User: The target is large ribosomal subunit protein uL10. The site mixes a greasy patch and exposed loop backbone with a run of positive side chains. How can a 69-residue minibinder satisfy all three?

Target: MVLLAGTANRRELAVERAAKKEAVESLNGLFQTTSVAIVAHYSGLTVAQMQKLRQQMKQAGASVKVSKNRLAKIALEGTDVAAIGPLLKGPTVIATSSDPVAAPKVAVEFAKANEKFVILGGSMGTTVLNVDGVKALASLPSLDELRAKLVGLVQAPATKIAQVTTAPAAKLARVVQAYASKSEAA

Starting binder: EESFEEMMERLYEKAAEGEPISYEEAKALVNALEGNEEIEMADLDEDGWDLFEELDDWVDEREAEEAAA

The two are predicted to dock like this:
Amino acid sequence: MVLLAGTANRRELAVERAAKKEAVESLNGLFQTTSVAIVAHYSGLTVAQMQKLRQQMKQAGASVKVSKNRLAKIALEGTDVAAIGPLLKGPTVIATSSDPVAAPKVAVEFAKANEKFVILGGSMGTTVLNVDGVKALASLPSLDELRAKLVGLVQAPATKIAQVTTAPAAKLARVVQAYASKSEAA
Amino acid sequence: EESFEEMMERLYEKAAEGEPISYEEAKALVNALEGNEEIEMADLDEDGWDLFEELDDWVDEREAEEAAA
Repeated sequence: MVLLAGTANRRELAVERAAKKEAVESLNGLFQTTSVAIVAHYSGLTVAQMQKLRQQMKQAGASVKVSKNRLAKIALEGTDVAAIGPLLKGPTVIATSSDPVAAPKVAVEFAKANEKFVILGGSMGTTVLNVDGVKALASLPSLDELRAKLVGLVQAPATKIAQVTTAPAAKLARVVQAYASKSEAA
Repeated sequence: EESFEEMMERLYEKAAEGEPISYEEAKALVNALEGNEEIEMADLDEDGWDLFEELDDWVDEREAEEAAA
């Protein structure tokens, strides 16, 4: 009796702990290598809509997974994106990508098409992003596009770079928002 | 016919017992979505969806490898 009960409980418990430990280690690795993490609510989405989001993320070189919030919070420890932990409340997904604009671009576009997909915020490295920050990030060129623009910028006069470095991030977000509103009005 | 939810539960139990899941079984699950497009994510078991994500990724990887051959 004691031998059978003890053995069965140990095997079940050991398998369950190993699976959770492996999941945490996999998530931790993902969070350590990602440049950006976006958190969104998916309440009310259908499985077909979620599958479409997954396909769009894969095409952009990003990944999206439904968050197991307890495991994800553990996996975030020691990573640059740990600041998303407080956003992990309720039914959430986490979208990640090595390109800091890939996941935000797909997420923002998907949220426009699907009202029930609600972006909560995210993190770019250690920088916390609110919803407006995620939208602003989604409108920026990719890293490769930025490198091409920097080469072109070097060919332009550099005297105005100091003025740009004093502009707060909020002003940049407002300029992007104003441009988007002008496009809608047309 | 086996619904998407029934197939997902069956494959989850199969995986939990340590039985291997074939490509054909994984592909059938992915294809079953087309007949069940209105199922809400809130009505699914979280662990079952986690398995679906893993199988869907595996199917995509295998099909990409076959297309490259």

Advisor: It must bury carbon without stranding polar groups. Initially, binder M41 and W49 cover target V47 and M50, a binder loop hydrogen-bonds to target backbone, and the acidic third helix faces target R54, K58, K65 and K68. Every structure and outcome here is computed, not measured. Each step changes the parent, the best binder so far.

User: Is F4->Y/M41->P/W49->M likely to gain or lose affinity?

Advisor: Likely to lose a great deal, so the parent stays. No reliable complex emerges. Proline lacks the amide hydrogen M41 can offer target L45, and methionine is smaller than the ring covering target V47, M50 and V66. Either could matter, as could the tyrosine in helix one.

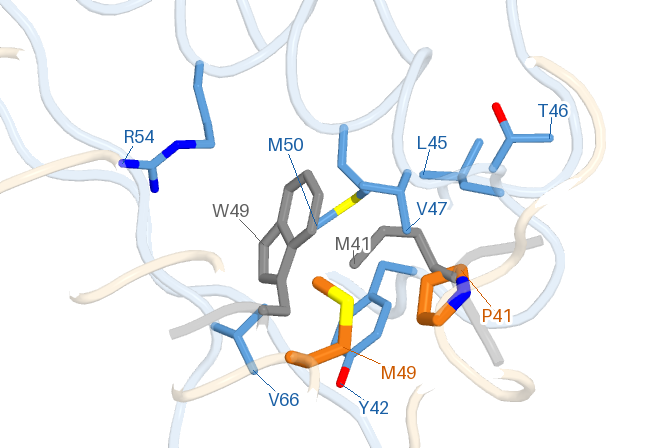
M41->P/W49->M near target L45, V47, M50 and V66, with old side chains gray, new ones orange and target residues blue. The close-ups each come from a single predicted structure, whose polar contacts are dashed; the text follows the consensus of the predictions, so the two can differ.

User: How does E46->Y affect the favourability of binding?

Advisor: It is predicted to go down, and the change is dropped. The glutamate in helix three only grazes the target, whereas tyrosine lies against target V66, S67 and K68 and hydrogen-bonds to backbone there. But binder D50 loses its salt bridge to K68, and binder E37 leaves target T46 and A48, apparently outweighing the gain.

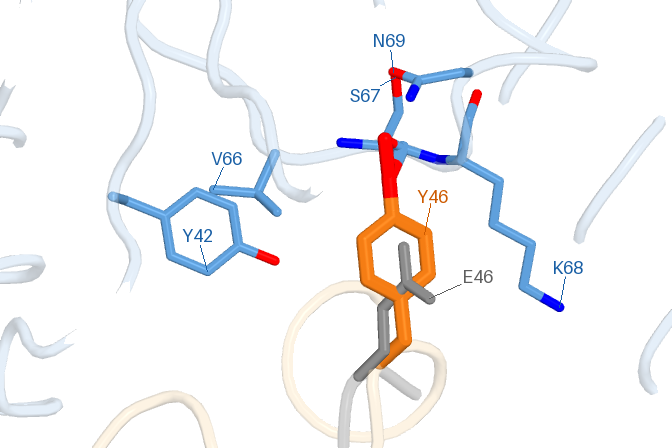
E46->Y beside target V66, S67 and K68.

User: Tell me plainly whether E34->A helps or harms.

Advisor: Neither, really, in the prediction, so the parent stands. This helix-two glutamate has no lasting contact to lose, and alanine merely brushes target V47, A48 and Q51 in a different pose.

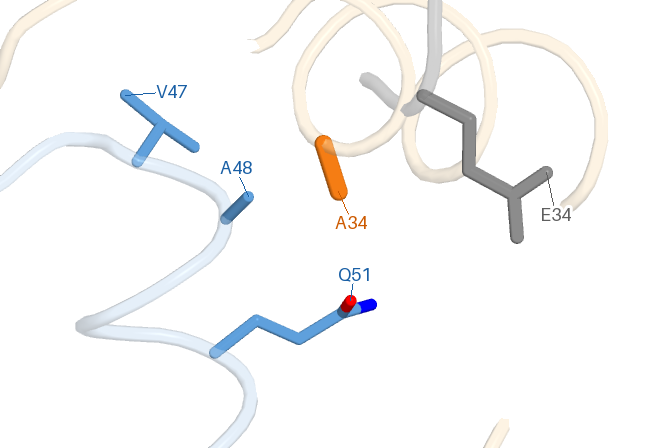
E34->A near target V47, A48 and Q51, with the old binder laid onto the new pose.

User: Would L44->I tighten or loosen the grip?

Advisor: It is expected to tighten it, and becomes the parent. Both loop residues rest against target V47. Isoleucine branches nearer the backbone and may fit more snugly, though the contacts show no difference.

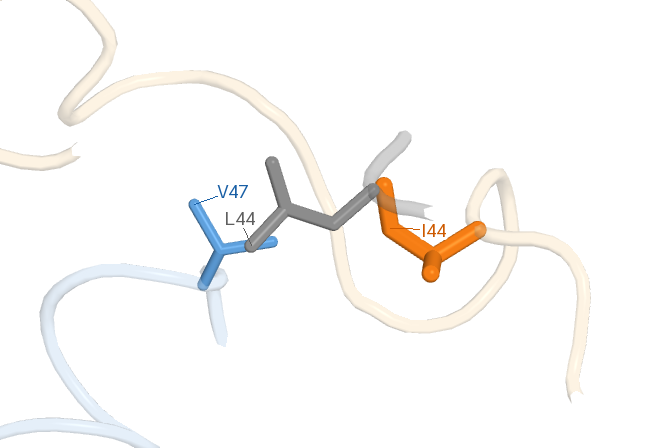
L44->I beside target V47.

User: Should E37->Y/E53->D gain or lose affinity?

Advisor: A large loss is predicted, with no dependable pose, so it is discarded. Binder E37 touches target T46 and A48 from the loop. E53, in helix three, pairs with target R54 and hydrogen-bonds to V66 backbone. Shorter aspartate may not reach both, but the tyrosine could equally be responsible.

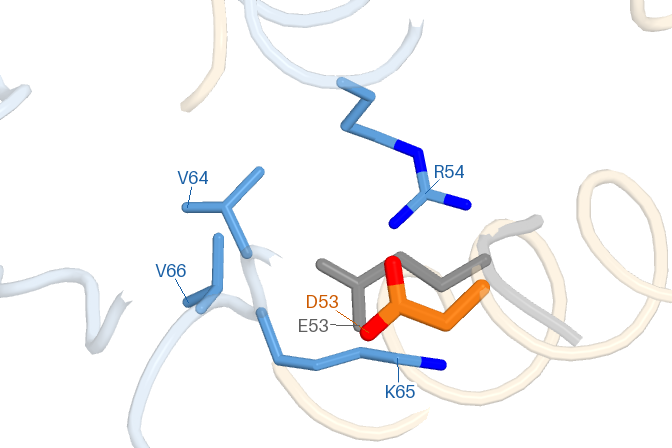
E53->D near target R54, K65 and V66, with the variant laid onto the earlier pose.

User: What happens to binding with V30->I/L33->A?

Advisor: Its computed favourability goes up, and both changes carry forward. In helix two, position 30 skims target Q51 either way. Leucine at 33 leans on target V47 and Q51; alanine instead makes a backbone hydrogen bond with target A48. As the pose shifts, binder N36 also bonds to A48, and binder F4 and N36 meet V47. Less bulk may let the backbones approach, though neither change is tested alone.

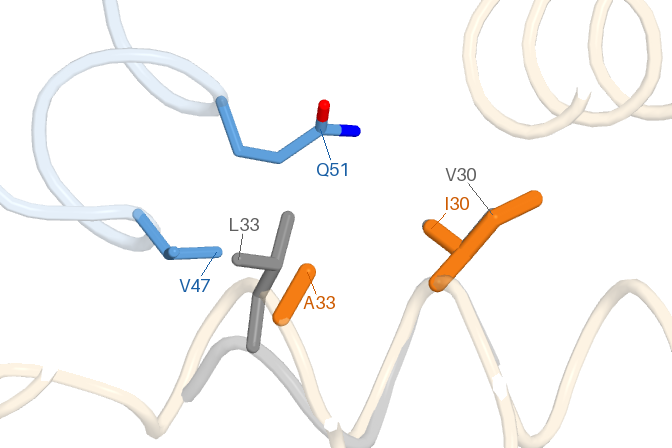
V30->I/L33->A near target V47 and Q51, with the old binder laid onto the new pose.

User: Does E34->A/D50->E help or harm?

Advisor: It is predicted to help, making a new parent. Binder E34, which now hydrogen-bonds to target Q55, gives that up. At binder position 50, glutamate keeps the salt bridge to target K68 with less packing. Its longer reach may suit the lysine, but alanine's earlier neutrality came in another parent, so credit stays uncertain.

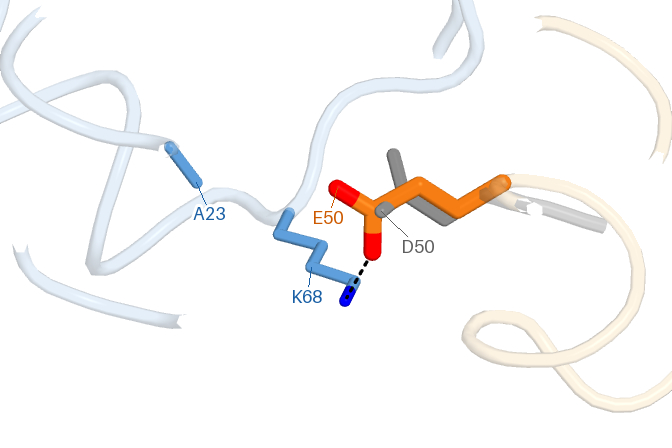
D50->E beside target K68 and A23.

User: Would E40->D/E50->A/D56->N make the grip tighter or looser?

Advisor: Far looser, by prediction, and the parent stays. No trustworthy pose forms. Helix three loses the charges pairing binder E50 with target K68 and binder D56 with target R54 and K58. That is a plausible cause, although the loop's shortened E40 may contribute.

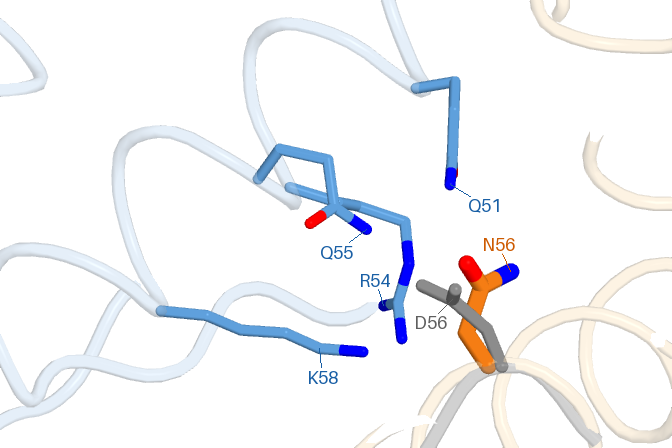
D56->N near target Q51, R54, Q55 and K58, with the variant laid onto the earlier pose.

User: Assess the likely affinity of E40->F.

Advisor: It is likely to fall sharply, so glutamate stays. The model cannot place the variant convincingly. Binder E40 only skirts target S43 through T46, so its contacts don't explain this. Perhaps the ring disturbs a loop whose neighbouring residues bond to target backbone.

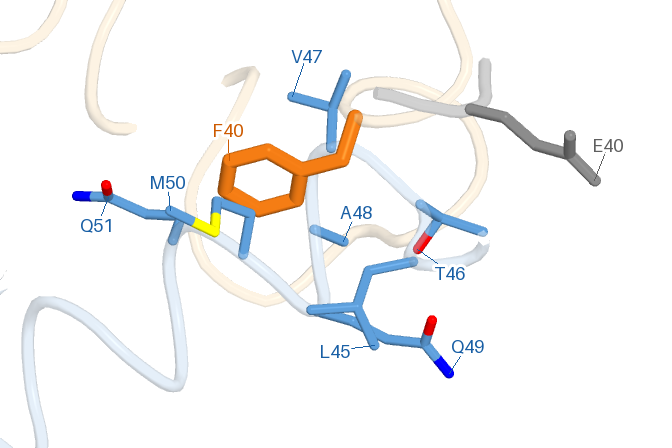
E40->F near target L45, T46 and V47, with the variant laid onto the earlier pose.

User: How favourable is binding after A33->W/E37->V?

Advisor: Much less so in the model, and it is set aside. No reliable pose remains. Tryptophan may crowd the backbone bond from binder A33 to target A48, while valine removes the acid beside target T46 and A48. Their effects cannot be separated.

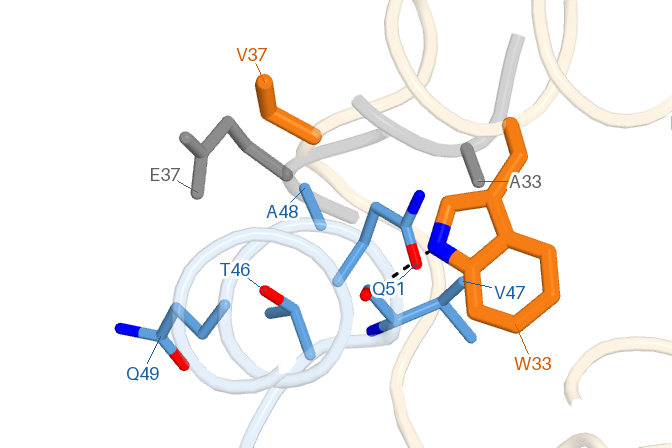
A33->W/E37->V near target T46, V47, A48 and Q51.

User: Plainly, is A34->V/I44->Q a help or a harm?

Advisor: A large predicted harm; the parent remains. Position 34 stays marginal, but glutamine abandons the contact binder I44 makes with target V47. The pose shifts, breaking backbone bonds from binder A33 to target A48 and binder A42 to target S43. A polar amide probably suits that valine poorly, though V34 may share the blame.

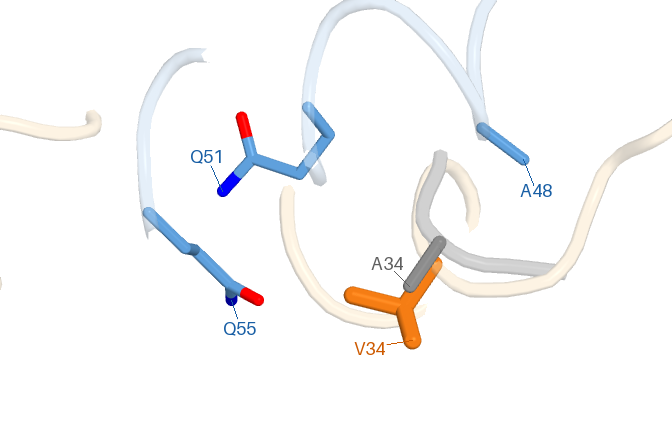
A34->V near target A48, Q51 and Q55.

User: Would I39->N/D47->Y tighten or loosen the hold?

Advisor: Neither, likely, so it is not kept. Asparagine loses isoleucine's packing against target V47 but retains the backbone bond. Tyrosine trades a salt bridge with target K68 for packing against it. In the shifted pose, binder E46 reaches K68 while binder A42 leaves target S43. Gains and losses may cancel.

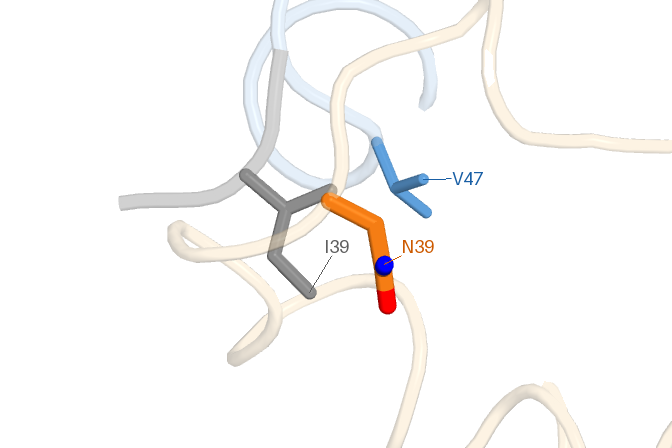
I39->N beside target V47.

User: Is M41->Y/E50->W predicted to gain or lose affinity?

Advisor: It is predicted to lose a great deal, leaving the parent in place. Tyrosine keeps the backbone bond to target L45 and reaches V66, but tryptophan replaces the salt bridge to target K68 with packing. The pose moves, pulling binder A42 off target S43 and binder I44 off target V47. Bulk, lost charge or both may be responsible.

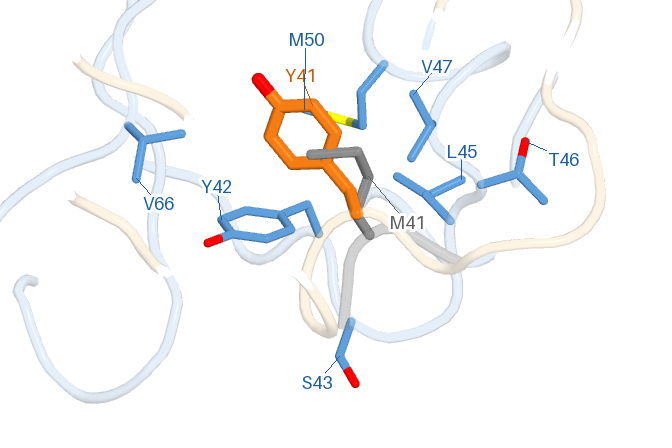
M41->Y among target Y42, L45, V47, M50 and V66.

User: How does Y12->M/G35->E/A69->Q affect favourability?

Advisor: It is computed to rise, and this becomes the parent. Position 12 in helix one and terminal position 69 make no lasting contact, and 35 only grazes target A48 before and after. The pose shifts, and binder E37 even leaves target T46 and A48. The contacts don't explain the gain.

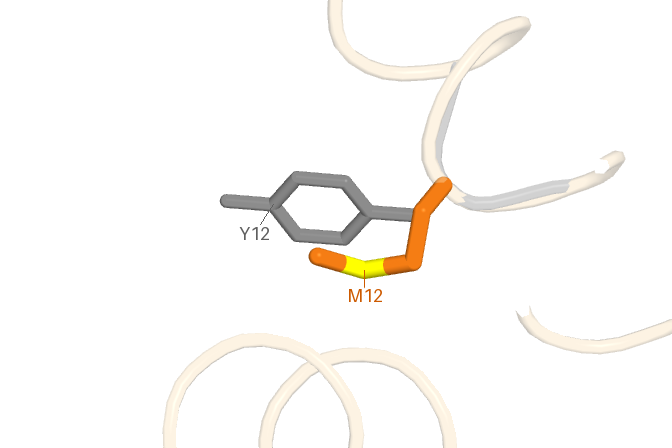
Y12->M, with the old binder laid onto the new pose and no target residue near enough to draw.

User: Does E40->V/E53->A/E54->D help or harm binding?

Advisor: It harms predicted binding badly and is dropped. Binder position 40 stays marginal and binder position 54 makes no steady contact. Alanine at 53 loses the salt bridge to target R54 and the bond to V66 backbone. The pose shifts, and binder A33 loses its bond to target A48. Losing E53 is a plausible cause, but it is not isolated.

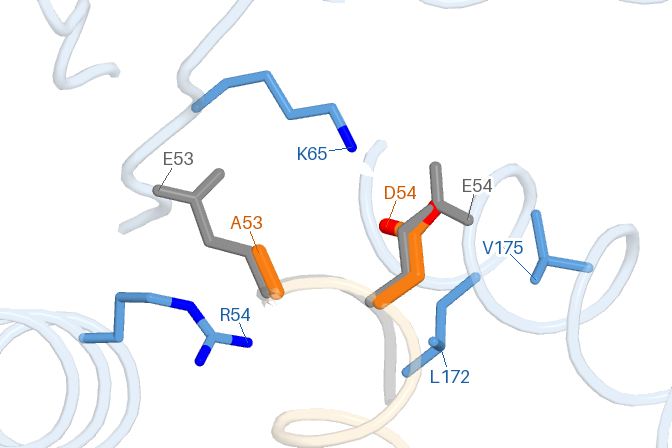
E53->A/E54->D near target R54 and K65, with the old binder laid onto the new pose.

User: Which design comes out best, and what does this target want?

Advisor: The best carries Y12->M/V30->I/L33->A/E34->A/G35->E/L44->I/D50->E/A69->Q. It is predicted to bind far better than the start, with a confidently modelled interface.

Final binder: EESFEEMMERLMEKAAEGEPISYEEAKALINAAAENEEIEMADIDEDGWELFEELDDWVDEREAEEAAQ

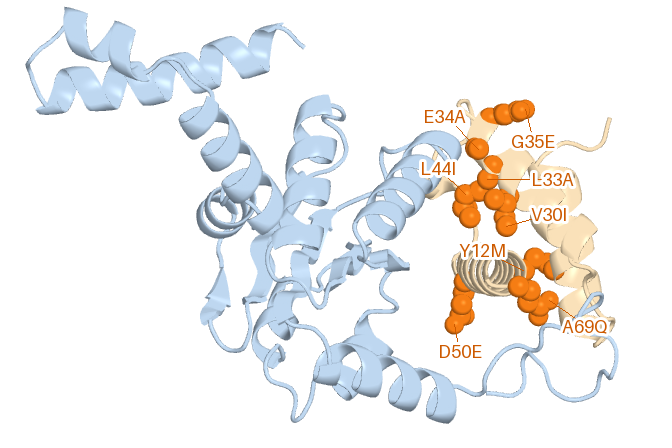
The final complex, target pale blue and binder pale orange, with side chains that differ from the start as orange spheres.

The predictions favor hydrophobic cover for target V47 and M50, centred on binder M41 and W49, with isoleucine over leucine at 44. They favor backbone pairing from binder A33, N36, I39, M41 and A42 to target S43, L45, V47 and A48, with a small side chain at 33. Facing target R54, K58, K65 and K68, they favor acids at binder positions 50, 53, 56 and 57, with glutamate at 50 and 53.

They disfavor aromatic replacements for binder E40 and E46. On weaker evidence, from combined changes, avoid proline or tyrosine at 41, tryptophan at 33, a polar residue at 44, and neutralising the acids at 50, 53 and 56.